Q: The target is the ribosome maturation factor RimP N-terminal domain-containing protein from an Armatimonadota bacterium: MKQRRRLLHQRLEELAKVAKRICPEAEISFDLNRVEEIDAWLQVIVPDGKEEEVHDALRPLSEDIHQRDNLWIGLRILERSEVKDFELAGKERGG

The starting nanobody, numbered sequentially along its chain, is: QVQLQESGGGLVQPGGSLRLSCAASGSLFGIVELGWYRQDPGKGRELVALILSTGVPVYAGSVKGRFTISRDNAKNTVYLEMSSLKPEDTAVYYCNAIRQLTLEEELSFWGQGTQVTVSS

In silico complex, binder last:
């Protein structure tokens, strides 16, 4: 349904704004591929040491979205050093 | 135009409590978020707590469990109840309101700030 997808994107944007209020250095991306019962993922890359703070702040919001809108948004909070290590260790075949 | 007036700051000993108030006035339609930020000398302004129009509160990790944000919609007032105060909570505390204009555009309104000093 187009209305559900529009609402999902709106809720992702709301979560992203709160993440940026907590952690202005956060890098946000959306993964709109539905996997099992998760409608989408919010990925947030934060400075090292900020993962728990951001996750704990966003969790009540994602729970509220689920209760009010029946949308399941997964939270994937990564530290910048984790992302750097994957990039250095992994050799992507393009893309 | 939104005007925000903070009150309730002051000097308190470690372990003490304070209640900050922020009265909002003016044109309040479209306000989707109210919150508290604080600023140490030489640092940027950081989030302390915010409350969404849905009533869902959000806290910075350093204050979770010690501070409580709430709002009284009838009085257009947001409160920050602070307990177990520590010297590192010393800062100027600012009230903030966010008006949503479009999905991508918002306006931010700030109060003048109230000093909180936690010192023995």
């Amino acid at each position: 349904m187009k209305q559900r997808r529009r609402l999902l994107h709106q809720r992702l944007e709301e979560l992203a704004k709160v993440a940026k209020r907590i952690c202005p250095e956060a890098e946000i991306s959306f993964d709109l591929n539905r996997v099992e019962e998760i409608d989408a993922w919010l990925q947030v890359i934060v400075p090292d040491g900020k993962e728990e703070e951001v996750h704990d702040a966003l969790r009540p919001l994602s729970e509220d979205i689920h209760q009010r809108d029946n949308l399941w948004i997964g939270l994937r909070i990564l530290e910048r050093s984790e992302v750097k290590d994957f990039e250095l260790a992994g050799k992507e075949r393009g893309g | 135009q939104v005007q925000l007036q903070e009150s309730g700051g002051g000097l308190v000993q470690p372990g003490g409590s304070l209640r900050l108030s922020c009265a909002a006035s003016g044109s309040l339609f479209g306000i989707v978020e109210l919150g508290w930020y604080r600023q140490d000398p030489g640092k940027g302004r950081e989030l302390v707590a915010l409350i969404l129009s849905t009533g869902v509160p959000v806290y910075a990790g350093s204050v979770k469990g010690r501070f409580t944000i709430s709002r009284d919609n009838a009085k257009n007032t947001v409160y920050l109840e602070m307990s177990s105060l520590k010297p590192e909570d010393t800062a100027v505390y600012y009230c903030n309101a966010i008006r949503q204009l479009t999905l991508e555009e918002e306006l931010s309104f700030w109060g003048q700030g109230t000093q909180v000093t936690v010192s023995s």

A: Every structure and binding outcome here is a prediction from modelling, not a measurement.

Q: In the binder's CDR3, Ile98 grazes the target's Arg21 and Leu101 makes no lasting contact. Does Ile98Ala with Leu101Ile sacrifice binding strength?

A: Yes, predicted strength falls far below the start, and the mutant has no reliable pose. Such light contacts don't explain this, though Ile98 may support the loop's shape.

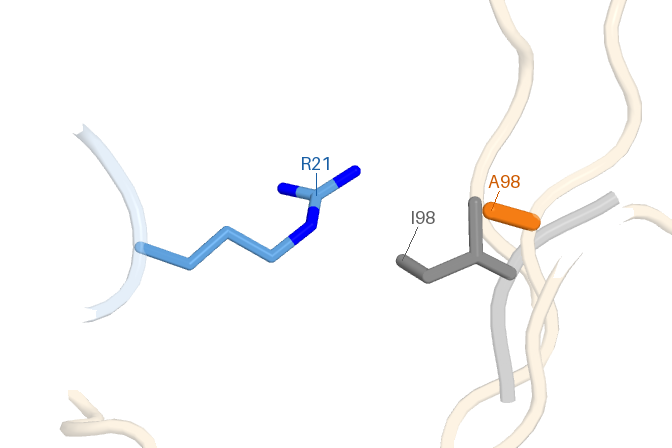
Ile98Ala near the target's Arg21, with the old side chain gray, the new one orange and target residues blue. The close-ups each come from a single predicted structure, whose polar contacts are dashed; the text follows the consensus of the predictions, so the two can differ.

Q: In CDR2, Leu52 rests on the target's Leu61 and Tyr59 brushes its Ala57. Any binding penalty from Leu52Phe with Tyr59His?

A: Yes, a large predicted penalty, with no convincing complex. A rigid ring may fit poorly where leucine sat, though His59 could also be responsible.

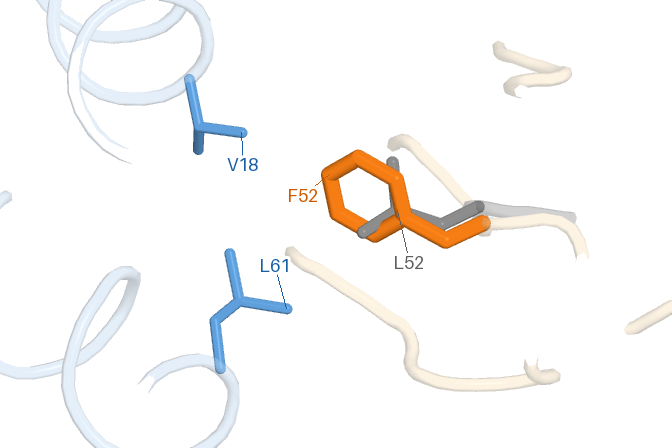
Leu52Phe with the target's Val18 and Leu61.

Q: CDR2's Thr54 lies against the target's Arg68, and Val58 against its Val18, Ile22 and Ala57. Does Thr54Ile with Val58Phe make the binder stick better?

A: No, predicted binding is far worse, and no dependable pose emerges. Phenylalanine may overfill the nonpolar patch that valine occupies, while isoleucine removes a hydroxyl beside a charged residue.

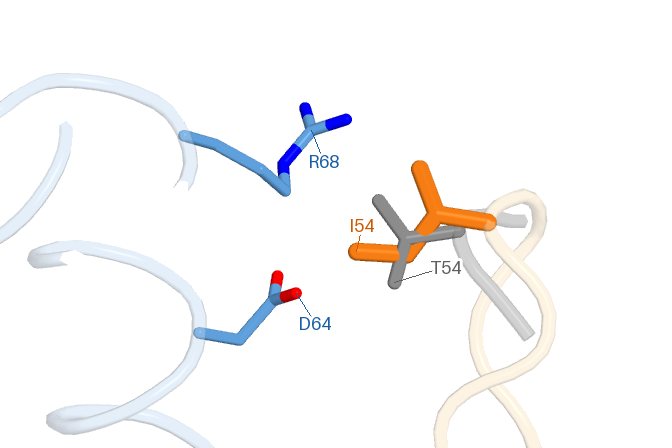
Thr54Ile laid onto the earlier design's pose, with the target's Asp64 and Arg68.

Q: CDR3's Leu103 touches the target's Gln10 and makes a backbone hydrogen bond with its Lys17. Is Leu103Arg likely to be harmful, paired with Ile98Leu at the light Arg21 contact?

A: Yes, likely very harmful: the model cannot place the binder with confidence. Added positive charge near Lys17 may be unwelcome, or position 98 may need isoleucine's shape.

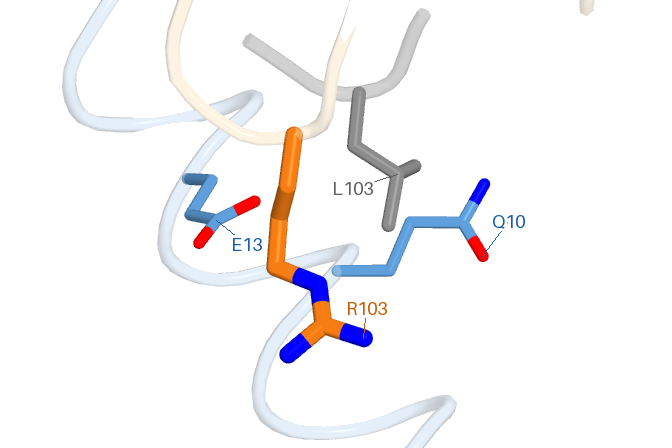
Leu103Arg with the target's Gln10 and Glu13.

Q: CDR2's Val56 sits against the target's Leu61 and Asp64, and Leu103 meets its Gln10 and Lys17. Does Val56Pro with Leu103Ile sacrifice strength?

A: No, predicted strength improves, making this the best design so far. Pro56 keeps both contacts and adds the target's Pro60, while Ile103 only skims Lys17. The binder's Leu52 gains the target's Val18, although Glu33 nestles less against Arg21. Broader nonpolar contact by CDR2 may explain the gain, but neither mutation is isolated.

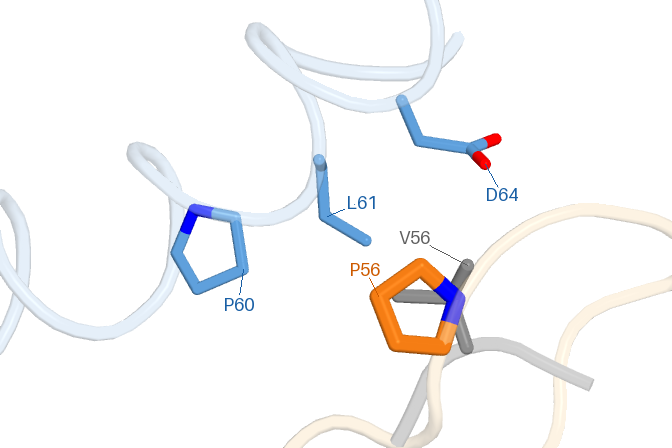
Val56Pro with the target's Pro60, Leu61 and Asp64.

Q: CDR1's Val32 has no regular partner, and CDR3's Gln100 hydrogen-bonds to the target's Lys17. Any penalty from adding Val32Thr and Gln100Arg?

A: Yes, a predicted penalty, so both are dropped. Thr32 also stays clear of the target. Arg100 leans on Lys17, close to the positive charges of both Lys17 and Arg21. In this pose, a hydrogen bond seems to be traded for repulsion.

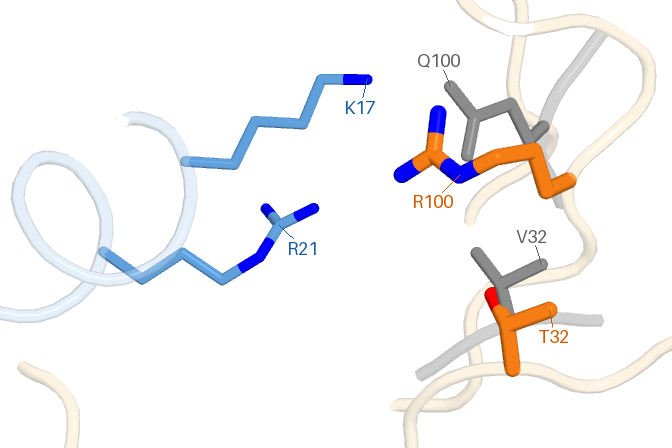
Gln100Arg and Val32Thr, with the target's Lys17 and Arg21.

Q: CDR1's Glu33 forms a salt bridge with the target's Arg21, which CDR2's Leu50 also touches. Does Glu33His with Leu50Phe improve binding?

A: No, predicted binding is much worse, without a trustworthy pose. Histidine gives up the negative charge that pairs with Arg21, and phenylalanine may crowd the same spot.

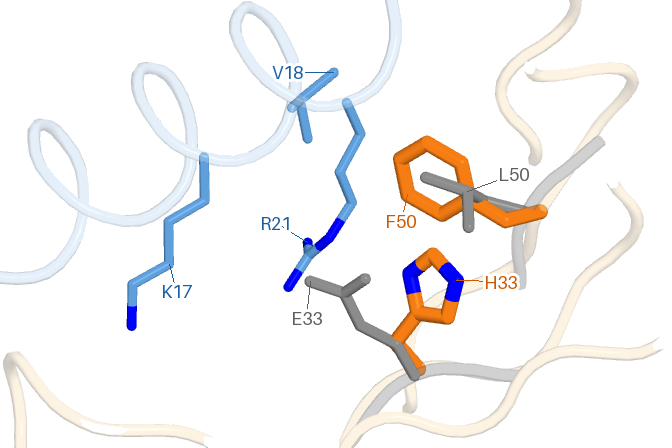
Leu50Phe and Glu33His, with the target's Lys17, Val18 and Arg21.

Q: Leu52 now contacts the target's Val18 and Leu61, and Ile98 still grazes its Arg21. Is Leu52Arg with Ile98Thr likely to be harmful?

A: Yes, likely very harmful, and the modelled complex is unresolved. Burying a charge against two nonpolar side chains is probably costly, and Ile98 is lost as well.

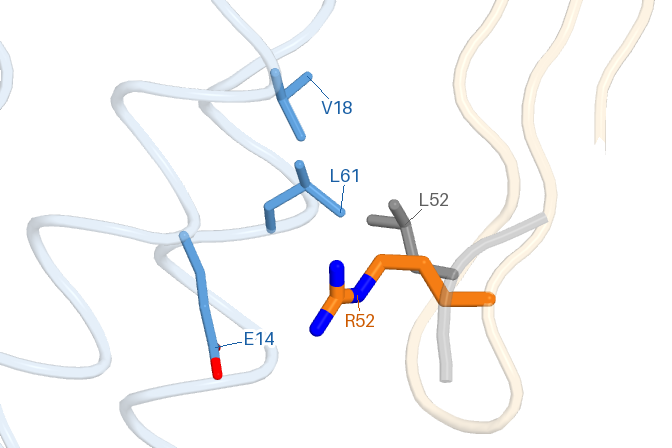
Leu52Arg laid onto the earlier design's pose, with the target's Glu14, Val18 and Leu61.

Q: Leu50 meets the target's Arg21, and Val58 its Val18, Ile22 and Leu61. Does Leu50Trp with Val58Leu sacrifice strength?

A: Yes, predicted strength drops sharply, with no settled pose. Both side chains grow, which suggests there is little spare room here.

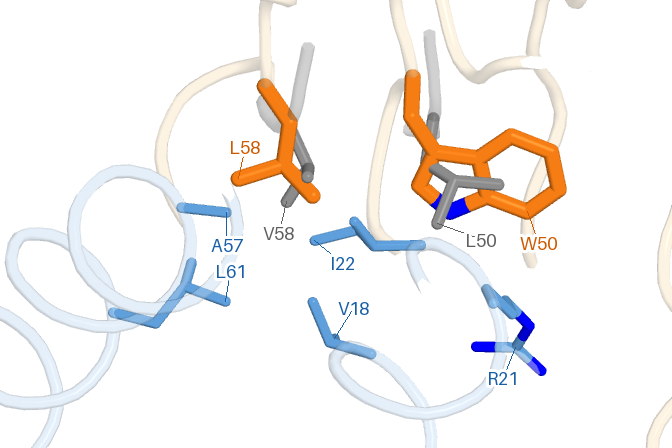
Val58Leu and Leu50Trp, with the target's Val18, Arg21, Ile22, Ala57 and Leu61.

Q: Pro56 covers the target's Pro60, Leu61 and Asp64, while Tyr59 brushes its Ala57. Any penalty from Pro56His with Tyr59Ile?

A: Yes, the prediction is worse than for the best design so far. His56 loses Pro60, Ile59 has no stable contact, and Val58 slips off Leu61. The binder's Lys64 gains a salt bridge with the target's Asp56, and Ile103 reaches Gln10, but these apparently don't repay the weaker nonpolar fit.

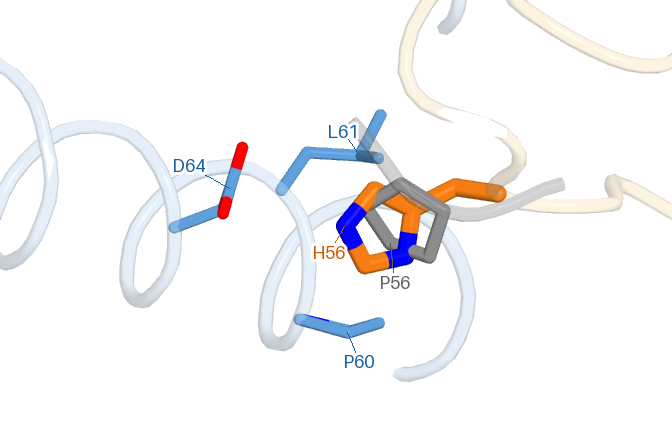
Pro56His with the target's Pro60, Leu61 and Asp64.

Q: Besides Pro56 on that patch, Tyr59, Ile98 and Ile103 lightly touch the target's Ala57, Arg21 and Lys17, respectively. Do Pro56Asn, Tyr59Phe, Ile98Leu and Ile103Thr together tighten binding?

A: No, predicted binding is far weaker, and the pose is uncertain. Polar asparagine may suit the Leu61 surface poorly, but four mutations prevent assigning blame.

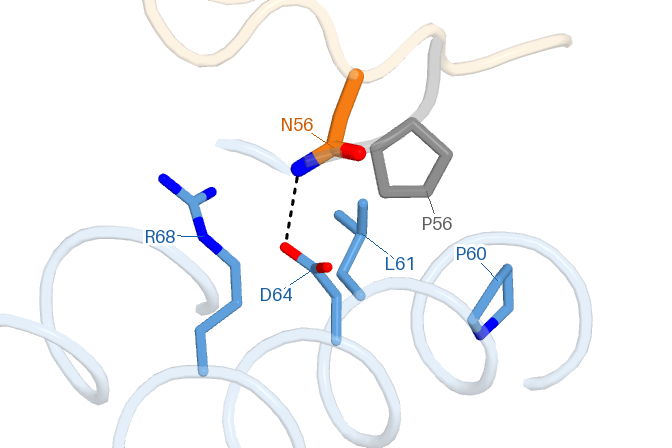
Pro56Asn with the target's Pro60, Leu61, Asp64 and Arg68.

Q: Leu50 lies against the target's Arg21, and Leu52 against its Val18 and Leu61. Is Leu50Ile with Leu52Tyr likely to be harmful?

A: Yes, likely very harmful, with no credible docking predicted. A ring at 52 again accompanies a steep fall, though shifting the branch point at 50 could matter too.

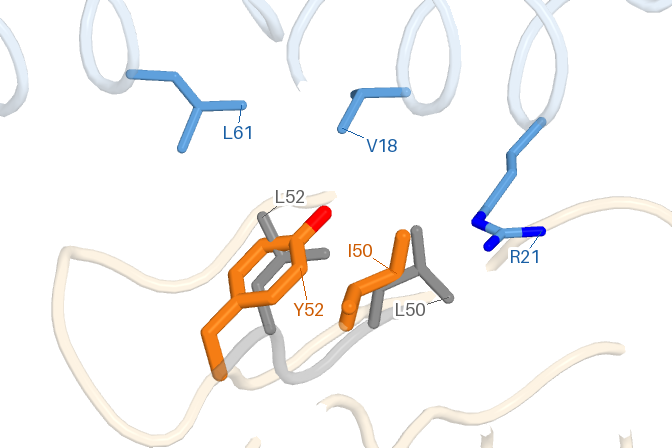
Leu52Tyr and Leu50Ile, with the target's Val18, Arg21 and Leu61.

Q: Leu52 and Pro56 both touch the target's Leu61. Does Leu52Phe with Pro56Asn sacrifice strength?

A: Yes, a great deal of predicted strength, along with any reliable pose. Both mutations have fared badly with other partners, consistent with this patch preferring aliphatic side chains.

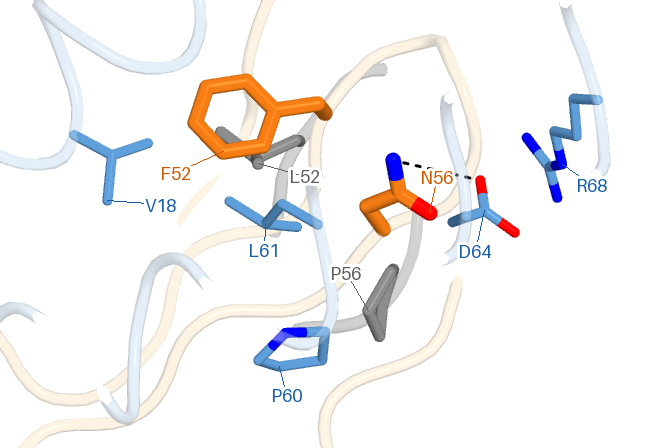
Pro56Asn and Leu52Phe, with the target's Val18, Pro60, Leu61, Asp64 and Arg68.

Q: Glu33 pairs with the target's Arg21, Thr54 now hydrogen-bonds to its Arg68, and Ile98 and Ile103 skim Arg21 and Lys17. Any penalty from Glu33Met, Thr54Ser, Ile98Arg and Ile103Val?

A: Yes, a heavy predicted penalty, and no clear binding mode. Removing an acid and adding a base beside Arg21 plausibly turns attraction into repulsion, obscuring the effects of the two milder changes.

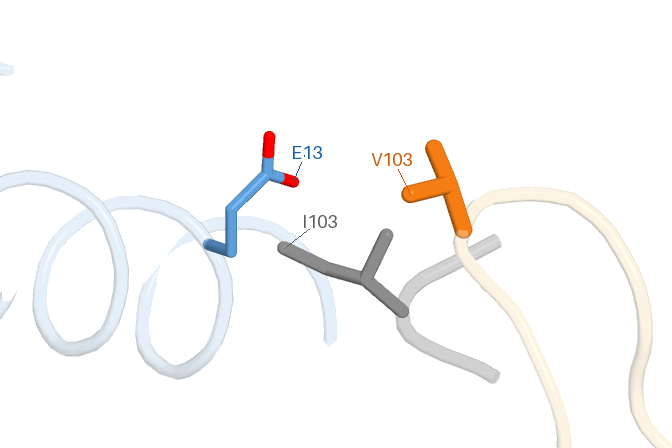
Ile103Val laid onto the earlier design's pose, with the target's Glu13.

Q: Pro56 contacts the target's Pro60, Leu61 and Asp64, and Gln100 hydrogen-bonds to its Lys17. Does Pro56Ile with Gln100Arg make the binder stick better?

A: Yes, predicted binding improves, and this becomes the best design so far. Ile56 keeps Leu61 and Asp64, while Arg100 now lies against the target's Glu14 and forms a salt bridge with it. Glu33 and Ile98 settle against Arg21 and Ile103 reaches the target's His9, though Leu52 loses Val18. Gln100Arg also appears in an earlier, weaker mutant, so its value may depend on whether it faces an acid or a base.

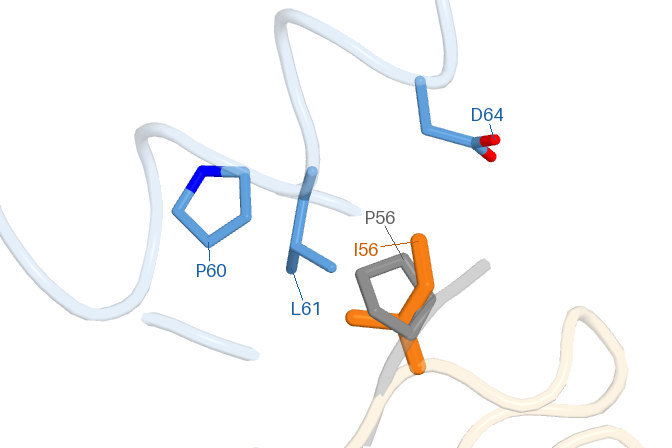
Pro56Ile with the target's Pro60, Leu61 and Asp64.

Q: Glu33 and Ile98 hold the target's Arg21, Thr54 brushes its Asp64 and Arg68, and CDR3's Glu104 sits near its like-charged Glu13. Are Glu33Gln, Thr54Trp, Ile98Tyr and Glu104Arg likely to be harmful?

A: Yes, likely very harmful, with no firm pose predicted. Any relief near Glu13 may be outweighed by losing the Arg21 salt bridge and inserting two large rings.

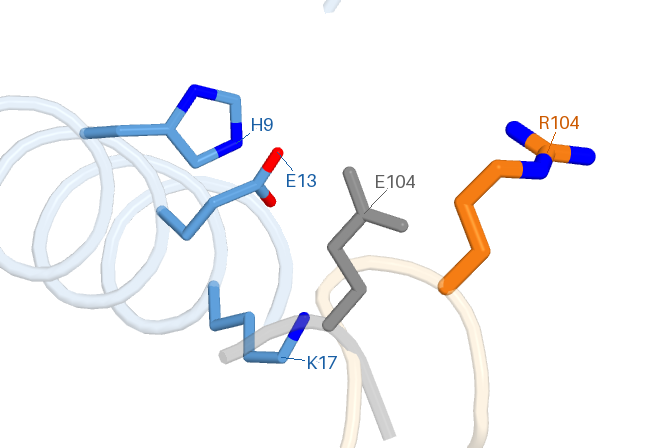
Glu104Arg laid onto the earlier design's pose, with the target's His9, Glu13 and Lys17.

Q: Leu52 touches the target's Leu61, Ile56 touches its Leu61 and Asp64, and Val32 and Leu101 have no lasting contacts. Do Val32Thr, Leu52Met, Ile56Val and Leu101Ile sacrifice strength?

A: No, predicted strength improves, and all four carry forward in the best design so far. Met52 spans the target's Val18 and Leu61, Val56 adds Pro60, and Thr32 and Ile101 stay off the interface. Thr54 gains a backbone hydrogen bond and closer contact with Arg68, and Glu104 meets Glu13, while Leu50 eases away from Arg21. Flexible methionine may fit where rings cannot, though the credit cannot be divided.

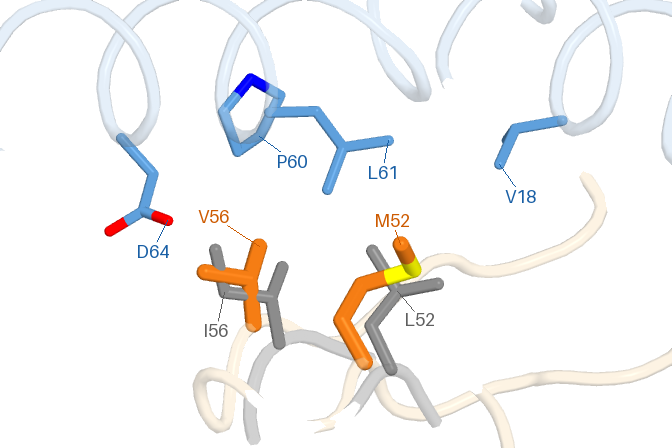
Ile56Val and Leu52Met, with the target's Val18, Pro60, Leu61 and Asp64.

Q: Leu50 grazes the target's Arg21, and Thr54 hydrogen-bonds to its Asp64 and Arg68. Glu104 touches its Glu13 and has a backbone hydrogen bond with Lys17, while CDR3's Glu106 touches Lys17 and forms a salt bridge with Arg21. Any penalty from Leu50Val, Thr54Arg, Glu104Asp and Glu106Gln?

A: Yes, a large predicted penalty, with no dependable complex. Gln106 cannot form the salt bridge, and Arg54 would put a positive charge beside Arg68; either could contribute.

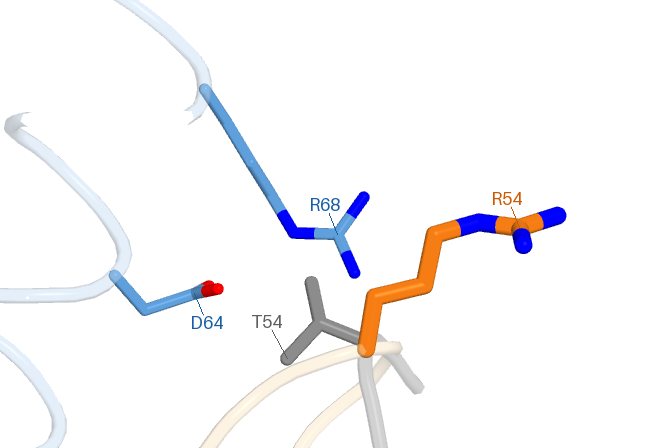
Thr54Arg laid onto the earlier design's pose, with the target's Asp64 and Arg68.

Q: Which design is best overall?

A: The one carrying Val32Thr, Leu52Met, Gln100Arg, Leu101Ile and Leu103Ile, with position 56 back at valine. It has a confidently modelled interface and is predicted to bind far better than the start: QVQLQESGGGLVQPGGSLRLSCAASGSLFGITELGWYRQDPGKGRELVALIMSTGVPVYAGSVKGRFTISRDNAKNTVYLEMSSLKPEDTAVYYCNAIRRITIEEELSFWGQGTQVTVSS

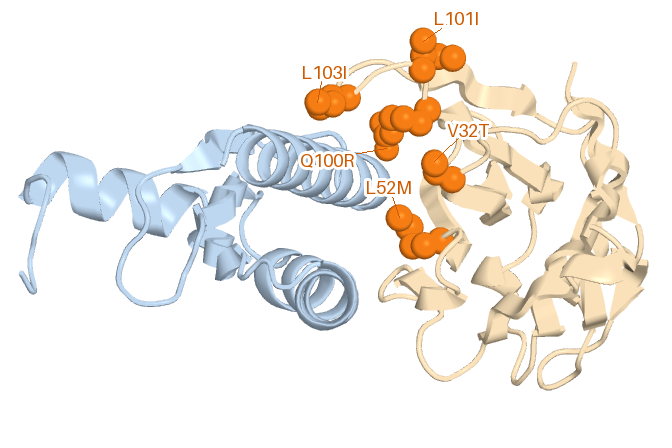
The final complex, with the target pale blue, the binder pale orange and side chains that differ from the start as orange spheres.

Q: What does this target want from a binder?

A: The predictions favor aliphatic side chains on the helical patch formed by the target's Val18, Ile22, Ala57, Pro60 and Leu61. The binder supplies methionine or leucine at 52, valine, proline or isoleucine at 56, valine at 58, and the framework's Leu47.

They also favor surrounding the target's Arg21 with two acids, the binder's Glu33 and Glu106, while keeping Ile98 and Leu50 nearby. At the edges, the binder's small, polar Thr54 hydrogen-bonds to the target's Asp64 and Arg68, and Ile103 lies along its His9, Gln10 and Glu13. The binder's Gly61 and Glu104 make backbone hydrogen bonds with the target's Glu53 and Lys17, respectively. Arg100 is less certain, since its Glu14 salt bridge is not among the final design's main contacts.

The predictions disfavor aromatic rings at binder positions 50, 52, 54 and 58, polar or charged residues at 52 and 56, replacing Ile98, removing either acid at Arg21, and positive charge facing Lys17 or Arg21. Because every mutant combines mutations, these preferences are inferred from recurring patterns.